Engineer: The target is a DUF6429 domain-containing protein from Pseudomonadota, possibly one domain of it: MDSRTHIDTDRIDEAVLALLWLNRSTTGTAWKGFDWSAMDRLHERGLISDPARKAKSVHLTDEGMAEAERLFNALFARP

The starting antibody Fv is: VH: EVQLVESGGGLVKPGGSLKLSCAASGFIVKNYRTSWVRQTPEKRLEWVAMISSDLGNKYYPDSVKGRFTISRDNAKNTLYLQMSSLRSEDTAMYYCARGWLLDSLKYWGQGTLVTVSS VL: DIQMTQSPASQSASLGESVTITCLASQTIYNYLAWYQQKPGKSPQLLIYAASFLADGVPSRFSGSGSGTKFSFKISSLQAEDFVSYYCQQIYDTPYTFGGGTKLEIK

The two are predicted to dock like this:
């Protein structure tokens, strides 16, 4: 194990948001299946609804939806 | 309404110190990666510091490592660059910038000029 | 550190022409490249992220391509406001280095 490894939570959060977009419903909701800290940070940035609520899903906000789509395409779509 | 406003630039002698400020509005500074980028008189752009979001990890190129320190004050929503042991080659316009998708720099301040000369 | 070699350093062109600017990375940076425009006296403005995606509000005459080590930026049908400076930046690994810039001048 490399003790010098820094966890890049910004890149984790970008990946999580992209995957929420991938798995979204037609109403813009997505299942809460990812790391709680990443979900909390995405909520603090105004990108998803509060993951601490009892519902098993979150809603992607308008900004969250747009940013998530851009991230998914930049990270995973073949040019 | 994302805005970044730099201040604290000025004339300083070699070996001196200066602290730059970047007042942020329209976003919470700890939730985003933020950077300092400088532009030399020759118009070269150089990334000189970055602080990660929540964890606050700090990154520098070798040219300034040990002399510059990026920091933030979350209560004031302000980013700082503490510069010490200044050299003539540190003369530049210093911009603060907020990261966007994949660390691209979408939001920039107007810059503050630092001049290091005798 | 990853070196970015941008060419040309300056380019003359006429209104309505197309120009291409190139950046070469000293190692693979995949698609982690951004392009910026800088008007005189202003801070840089993001045009392209992830090598080929236009930032919001950027006209479609701007385009980017490439991956790995060689990247191209193209302006089609040059407008008067396009005769300013352009920079690439790799954002794959710190330090996030810039290319040396290209000044575009009207012929």
């Amino acid at each position: 194990m490399d003790s010098r490894t820094h966890i890049d939570t910004d890149r984790i959060d970008e990946a999580v948001l992209a995957l929420l977009w991938l798995n979204r419903s037609t109403t813009g909701t997505a299942w809460k299946g990812f790391d709680w800290s990443a979900m909390d940070r995405l909520h603090e940035r105004g990108l998803i609804s509060d993951p601490a609520r009892k519902a098993k899903s979150v809603h992607l906000t308008d900004e969250g939806m747009a940013e998530a789509e851009r991230l998914f395409n930049a990270l995973f779509a073949r040019p | 309404e994302v805005q970044l406003v730099e201040s604290g630039g000025g004339l300083v002698k070699p070996g001196g110190s200066l602290k730059l400020s970047c007042a942020a509005s329209g976003f919470i500074v700890k939730n985003y990666r933020t950077s300092w980028v400088r532009q030399t008189p020759e118009k070269r752009l150089e990334w000189v510091a970055m602080i990660s979001s929540d964890l606050g990890n700090k990154y520098y190129p070798d040219s300034v490592k040990g002399r510059f320190t990026i920091s933030r004050d979350n209560a004031k929503n302000t980013l700082y660059l503490q510069m010490s042991s200044l050299r003539s080659e540190d003369t530049a316009m210093y911009y603060c910038a907020r990261g966007w998708l994949l660390d691209s720099l979408k939001y920039w301040g107007q810059g503050t000029l630092v001049t290091v000369s005798s | 550190d990853i070196q970015m070699t941008q060419s040309p350093a300056s380019q003359s062109a006429s209104l309505g022409e197309s120009v291409t600017i190139t950046c070469l990375a000293s190692q693979t940076i995949y698609n982690y490249l951004a392009w910026y425009q800088q008007k005189p006296g202003k801070s840089p403005q993001l045009l392209i992220y992830a090598a080929s995606f236009l930032a919001d509000g950027v006209p479609s005459r701007f385009s980017g391509s490439g991956s790995g080590t060689k990247f191209s930026f193209k302006i089609s049908s040059l407008q008067a406001e396009d005769f300013v400076s352009y920079y690439c930046q790799q954002i794959y690994d710190t330090p996030y280095t810039f290319g040396g810039g290209t000044k575009l001048e009207i012929k």

How does it sit?

Analyst: These structures and outcomes all come from computed models of the interface, not from experiments. Numbering is sequential along each chain; binder residues carry VH or VL, and the rest are the target's.

VH CDR-H3 lies against the helical stretch from Glu67 to Leu75 and also reaches Arg11 and Glu14. The other VH loops meet Asp8, Thr9, Asp10, Arg41, Glu44 and Arg45. VL touches Arg11, Arg70, Asn73 and Ala74.

Engineer: Does changing VH leucine 102 to proline and VL tyrosine 49 to phenylalanine improve predicted binding?

Analyst: No, it declines sharply, and the model cannot place the variant reliably. VH Leu102 packs against Leu71 and Leu75 and hydrogen-bonds to Glu14 through its backbone. Proline lacks a backbone NH, a plausible cause, though the change at VL Tyr49, beside Arg70, may contribute.

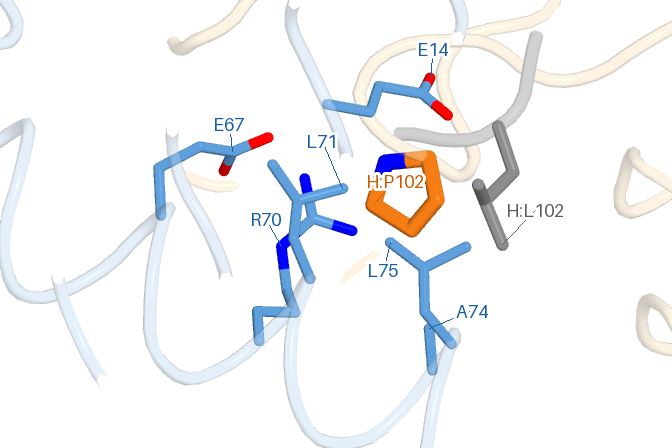
VH leucine 102 to proline near Glu14, Leu71 and Leu75, with the old side chain gray, the new one orange and target residues blue. Dashes in these pictures mark polar contacts in a single prediction; the description keeps to bonds found in a majority of the models.

Engineer: Would VH lysine 30 to methionine, arginine 33 to proline and leucine 101 to phenylalanine, with VL aspartate 56 to serine, be a gain or a loss?

Analyst: A large predicted loss, with no dependable pose. Together they remove the charges that pair with Glu44, Asp8, Asp10 and Arg70, and add bulk beside Leu71.

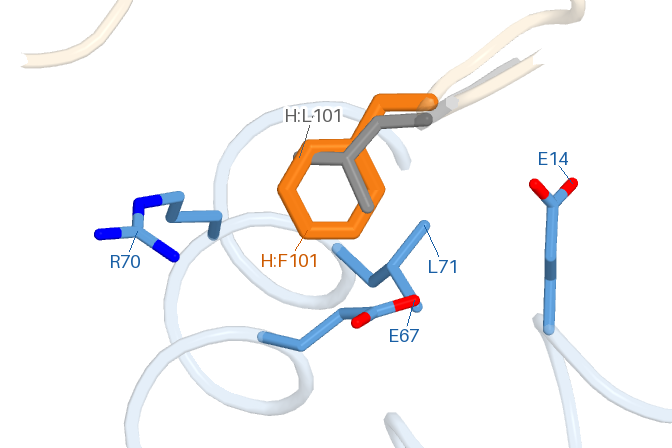
VH leucine 101 to phenylalanine near Glu67, Arg70 and Leu71, overlaid on the earlier pose.

Engineer: With VH asparagine 31 to leucine and VL isoleucine 91 to threonine, would binding suffer?

Analyst: No, it is predicted to improve, making this the best design so far. VH Leu31 trades a hydrogen bond to Glu44's backbone for packing against Glu44 and Arg45, whose carbon stems may suit leucine. VL Thr91 keeps its backbone bond to Arg11, which gains contacts with VL Tyr32 and Tyr92. VH Lys30 loses its salt bridge to Glu44. Either change could be responsible.

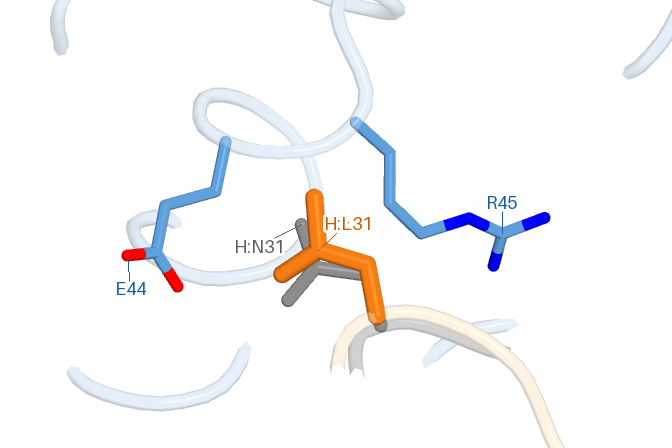
VH asparagine 31 to leucine beside Glu44 and Arg45.

Engineer: Would swapping that design for one with VL asparagine 31 to glycine be an improvement?

Analyst: No, a predicted setback. Asparagine hydrogen-bonds to Ala74's backbone, while glycine makes no lasting contact, so that bond probably helps secure this edge.

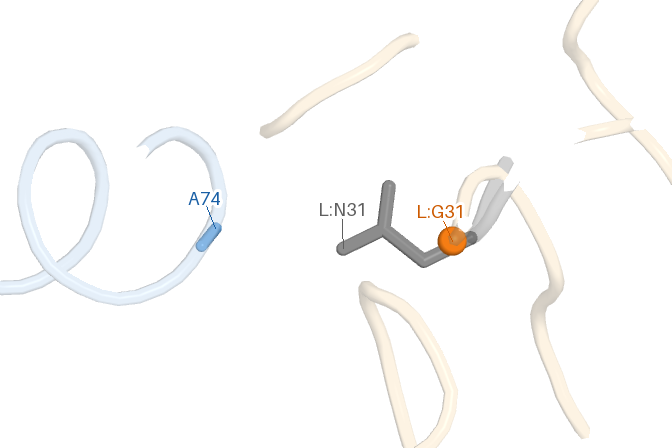
VL asparagine 31 to glycine beside Ala74.

Engineer: Does VH leucine 101 to threonine improve on the best design so far?

Analyst: No, predicted binding declines. Threonine adds hydrogen bonds to Glu67 and Arg70, but stops packing against Glu67, and the bond from VH Leu102 to Glu14 disappears. Leucine's larger nonpolar surface may seat the loop better.

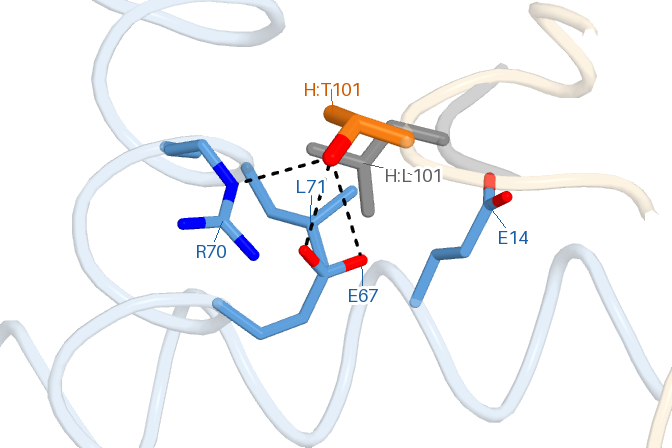
VH leucine 101 to threonine among Glu14, Glu67, Arg70 and Leu71.

Engineer: Is VL tyrosine 32 to phenylalanine a gain or a loss?

Analyst: A predicted loss. The ring still rests on Arg11, but VL Tyr92 loses its backbone bond there and VH Leu102 leaves Ala74. The hydroxyl may support its neighbours indirectly.

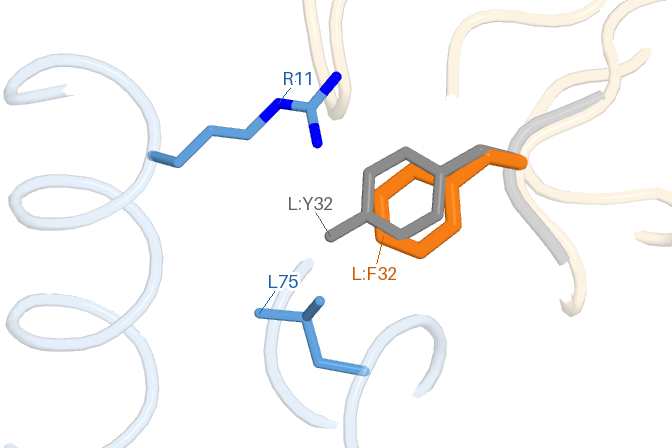
VL tyrosine 32 to phenylalanine near Arg11 and Leu75.

Engineer: Would binding suffer with VH leucine 31 to isoleucine, serine 52 to proline and serine 53 to isoleucine, plus VL tyrosine 96 to leucine?

Analyst: Yes, severely, in the prediction. VH Ile53 gains packing but cannot make serine's side-chain bond to Asp10, and VL Leu96 drops the hydrogen bond to Arg11. VH Ile31 loses Glu44, and VH Asp54 loses its salt bridge to Arg41. Nonpolar packing seems a poor substitute around these charges.

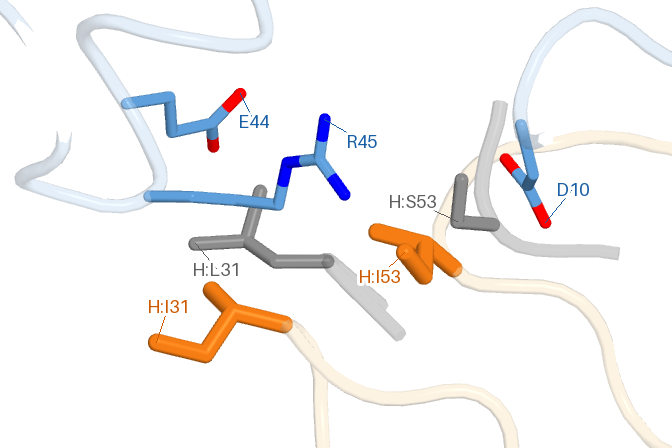
VH serine 53 and leucine 31 to isoleucine near Asp10, Glu44 and Arg45.

Engineer: Would VH leucine 102 to histidine, with VL phenylalanine 53 to tyrosine, aspartate 56 to glutamine and threonine 91 to arginine, be a step up?

Analyst: No, a major predicted setback, with no trustworthy placement. Possible causes include a polar ring beside Leu75, a positive charge near Arg11, and removal of the charge paired with Arg70.

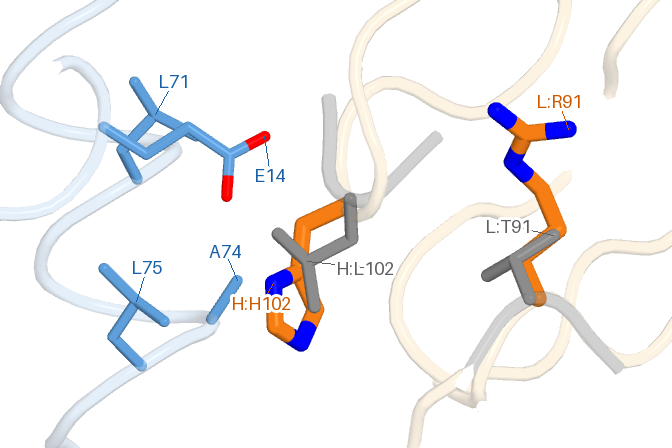
VH leucine 102 to histidine and VL threonine 91 to arginine, with Glu14, Ala74 and Leu75.

Engineer: Do VH serine 52 to histidine, serine 53 to asparagine and aspartate 54 to glutamate, with VL tyrosine 96 to lysine, improve binding?

Analyst: No, it is predicted to decline. VH His52 and Asn53 add hydrogen bonds around Thr9, Asp10 and Asp13. However, VH Glu54 loses Arg41 and sits near Glu44, while VL Lys96 replaces a bond to Arg11 with a like charge. Repulsion may outweigh the new bonds.

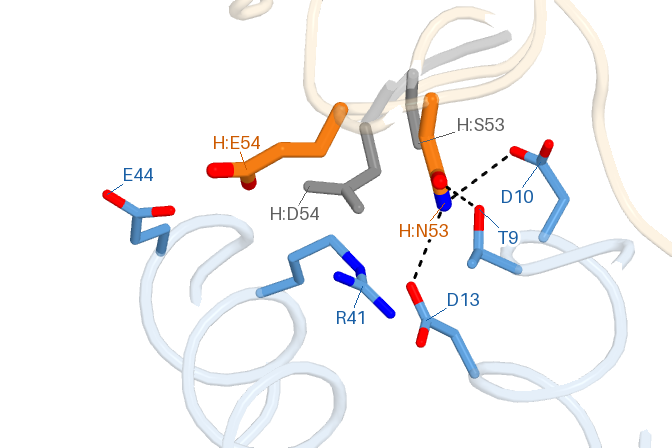
VH serine 53 to asparagine and aspartate 54 to glutamate near Asp10, Arg41 and Glu44.

Engineer: Gain or loss for VH aspartate 54 to serine, tyrosine 59 to proline and aspartate 103 to alanine, with VL tyrosine 49 to glycine?

Analyst: A predicted loss. VH Ser54 touches Thr9 instead of pairing with Arg41, VH Ala103 gives up the salt bridge to Arg11, and Arg70 loses both VL Tyr49 and Asp56. Leaving these arginines less well partnered probably hurts.

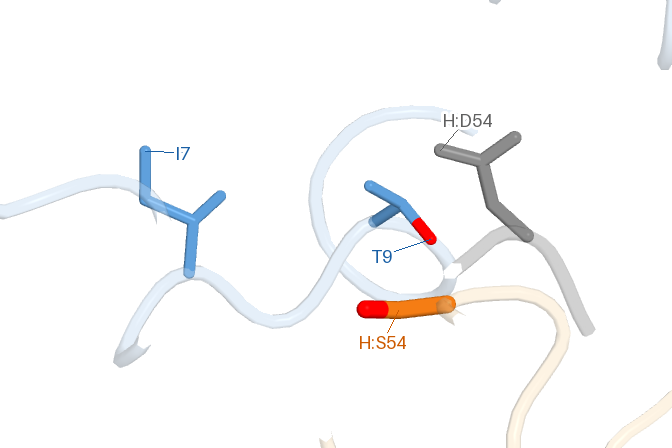
VH aspartate 54 to serine near Ile7 and Thr9, with the old binder overlaid on the new pose.

Engineer: Would binding suffer with VH leucine 101 to valine and aspartate 103 to glutamate, plus VL tyrosine 49 to arginine and phenylalanine 53 to isoleucine?

Analyst: Yes, heavily by the prediction, and the pose is unresolved. An arginine at VL 49 could repel Arg70, and the smaller nonpolar side chains might cover that helix poorly, but no cause is isolated.

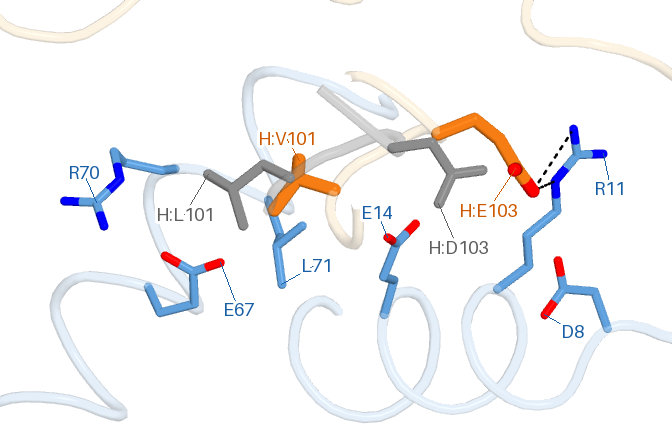
VH leucine 101 to valine and aspartate 103 to glutamate near Arg11, Arg70 and Leu71.

Engineer: Would VH tyrosine 32 to leucine, with VL tyrosine 32 to asparagine, phenylalanine 53 to isoleucine and tyrosine 92 to tryptophan, be an improvement?

Analyst: No, a large predicted setback, without a credible pose. The variant removes rings that lie against Arg45, Arg11, Asn73 and Ala74, so lost packing is a reasonable guess.

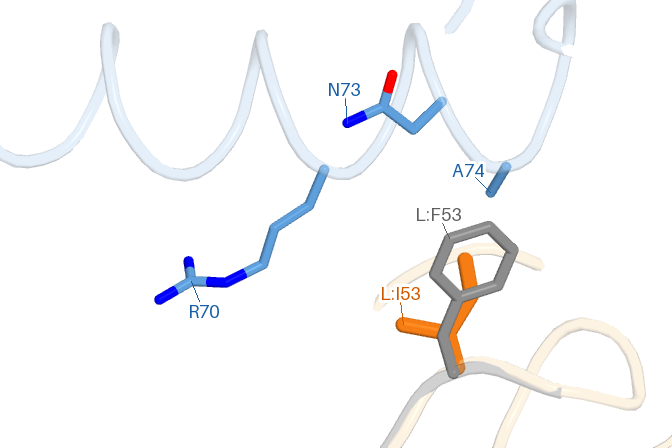
VL phenylalanine 53 to isoleucine near Arg70, Asn73 and Ala74, overlaid on the earlier pose.

Engineer: Does VH glycine 99 to lysine improve binding?

Analyst: Yes, predicted binding improves, and this becomes the best design so far. Glycine makes no steady contact, whereas lysine lies along Asp10 and forms a salt bridge with Glu14. Its length and charge appear to suit this acidic patch. VH Leu31 and Ser53 also gain hydrogen bonds to Arg45.

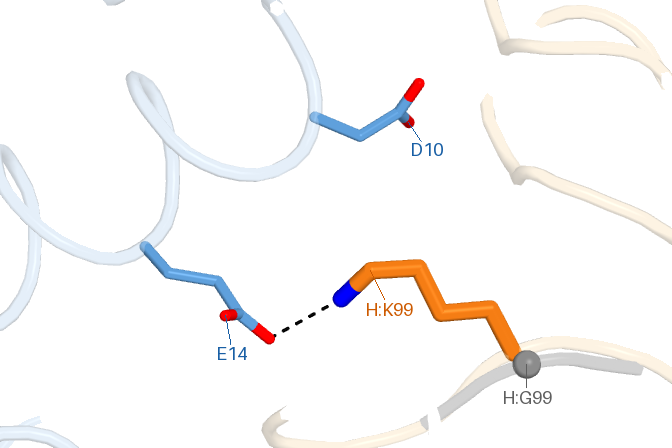
VH glycine 99 to lysine beside Asp10 and Glu14.

Engineer: From there, is VH aspartate 103 to glutamine with VL tyrosine 32 to arginine a gain or a loss?

Analyst: A predicted loss. Arg11 loses its salt bridge to VH Asp103, its packing with VL Tyr32 and its bond to VL Thr91's backbone. Both replacements only graze the target, which suggests that the cluster around Arg11 matters.

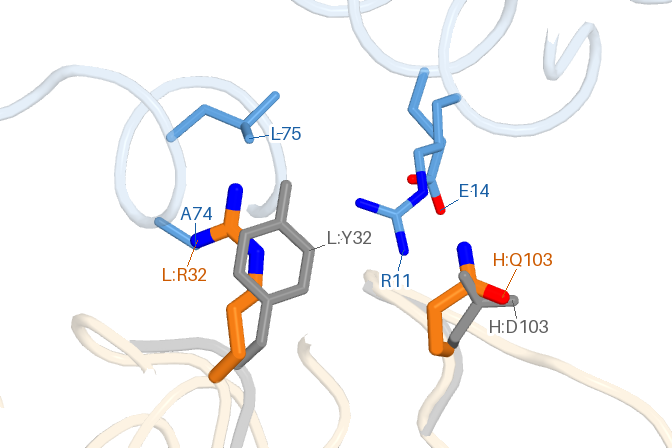
VH aspartate 103 to glutamine and VL tyrosine 32 to arginine near Arg11, Glu14 and Leu75.

Engineer: Would binding suffer with VH tyrosine 32 to histidine and arginine 33 to lysine, plus VL alanine 55 to methionine and tyrosine 92 to tryptophan?

Analyst: No, it is expected to improve, so all four enter the best design so far. VH His32 still packs against Arg45, and VL Trp92 keeps the backbone bond to Arg11. VH Lys33 retains the salt bridge to Asp8 but not Asp10, VL Met55 stays off the target, and the recent hydrogen bonds to Arg45 vanish. These contacts do not explain the gain.

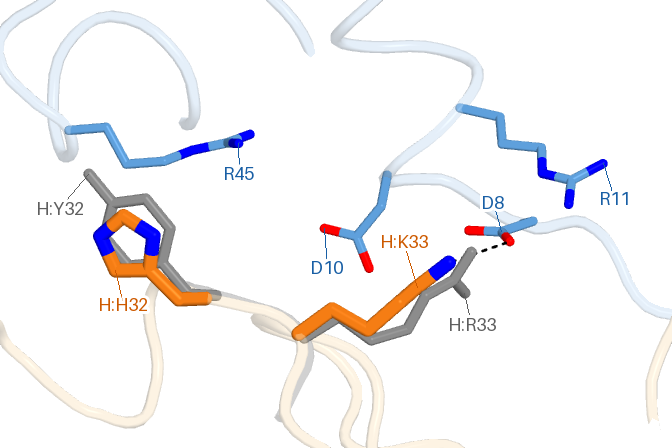
VH arginine 33 to lysine and tyrosine 32 to histidine near Asp8, Asp10 and Arg45.

Engineer: Would VH serine 52 to arginine and leucine 102 to phenylalanine, with VL alanine 50 to glycine and threonine 91 to isoleucine, improve on that?

Analyst: No, a steep predicted setback. VH Phe102 adds contact with Leu71 and VH Arg52 reaches Ile7's backbone, but VH Ser53 loses its backbone bond to Asp10 and VL Gly50 leaves Ala74. The added bulk may disturb the fit.

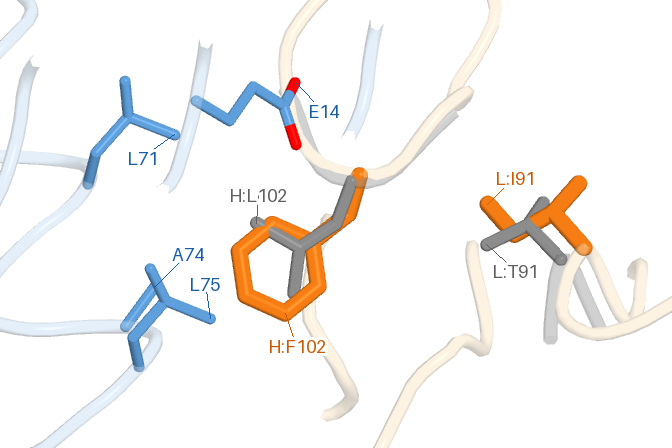
VH leucine 102 to phenylalanine and VL threonine 91 to isoleucine, with Glu14, Leu71 and Leu75.

Engineer: Does VH leucine 102 to lysine improve binding?

Analyst: No, predicted binding falls sharply. Lysine keeps the backbone bond to Glu14 and adds one to Ala74's backbone, but loses Leu75, while VL Ala50 loses Ala74. This nonpolar patch appears to favor leucine's shape over a charged chain.

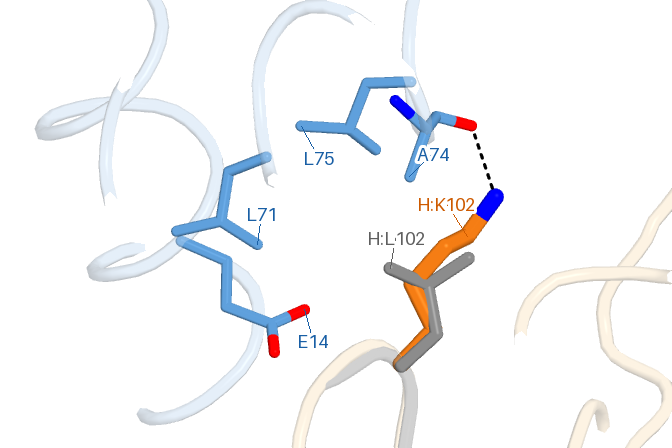
VH leucine 102 to lysine near Glu14, Ala74 and Leu75.

Engineer: Is VH serine 52 to glutamate with VL asparagine 31 to tyrosine a gain or a loss?

Analyst: A predicted loss. VH Glu52 puts a negative charge near Asp8. VL Tyr31 trades the bond to Ala74 for contacts with Leu75 and Arg78, and VH Leu102 comes off Ala74. Either shift could be costly.

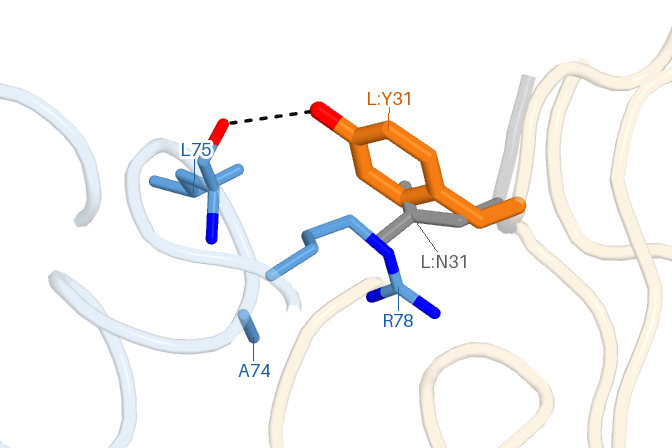
VL asparagine 31 to tyrosine near Ala74, Leu75 and Arg78.

Engineer: Which design is best overall?

Analyst: The one with VH Leu31, His32, Lys33 and Lys99, and VL Met55, Thr91 and Trp92. Its predicted binding is far better than at the start, and its interface is modelled with confidence.

Its sequence is: VH: EVQLVESGGGLVKPGGSLKLSCAASGFIVKLHKTSWVRQTPEKRLEWVAMISSDLGNKYYPDSVKGRFTISRDNAKNTLYLQMSSLRSEDTAMYYCARKWLLDSLKYWGQGTLVTVSS VL: DIQMTQSPASQSASLGESVTITCLASQTIYNYLAWYQQKPGKSPQLLIYAASFLMDGVPSRFSGSGSGTKFSFKISSLQAEDFVSYYCQQTWDTPYTFGGGTKLEIK

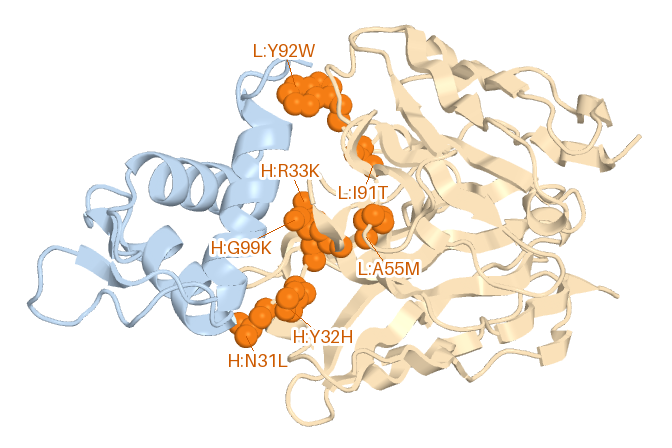
The final complex, with the target pale blue, the binder pale orange and side chains that differ from the start as orange spheres.

Engineer: What does this target want from a binder?

Analyst: The predictions favor leucines at VH 101 and 102 against the Glu67 to Leu75 stretch, VL Asn31 bonding to Ala74's backbone, VL Tyr32 against Arg11, and VH Lys99 pairing with Glu14. Single changes support each of these.

Grouped changes give less certain support for matching the other charges: VH Lys33 with Asp8, VH Asp54 with Arg41, VH Asp103 with Arg11 and VL Asp56 with Arg70. The same goes for hydrogen bonds from VH Ser53 to Asp10 and VL Tyr96 to Arg11, and for packing by VH Leu31 and VL Phe53.

The predictions disfavor polar replacements for the CDR-H3 leucines, new like charges near Asp8, Arg11 or Glu44, and extra hydrogen bonds gained at the cost of nonpolar packing or salt bridges.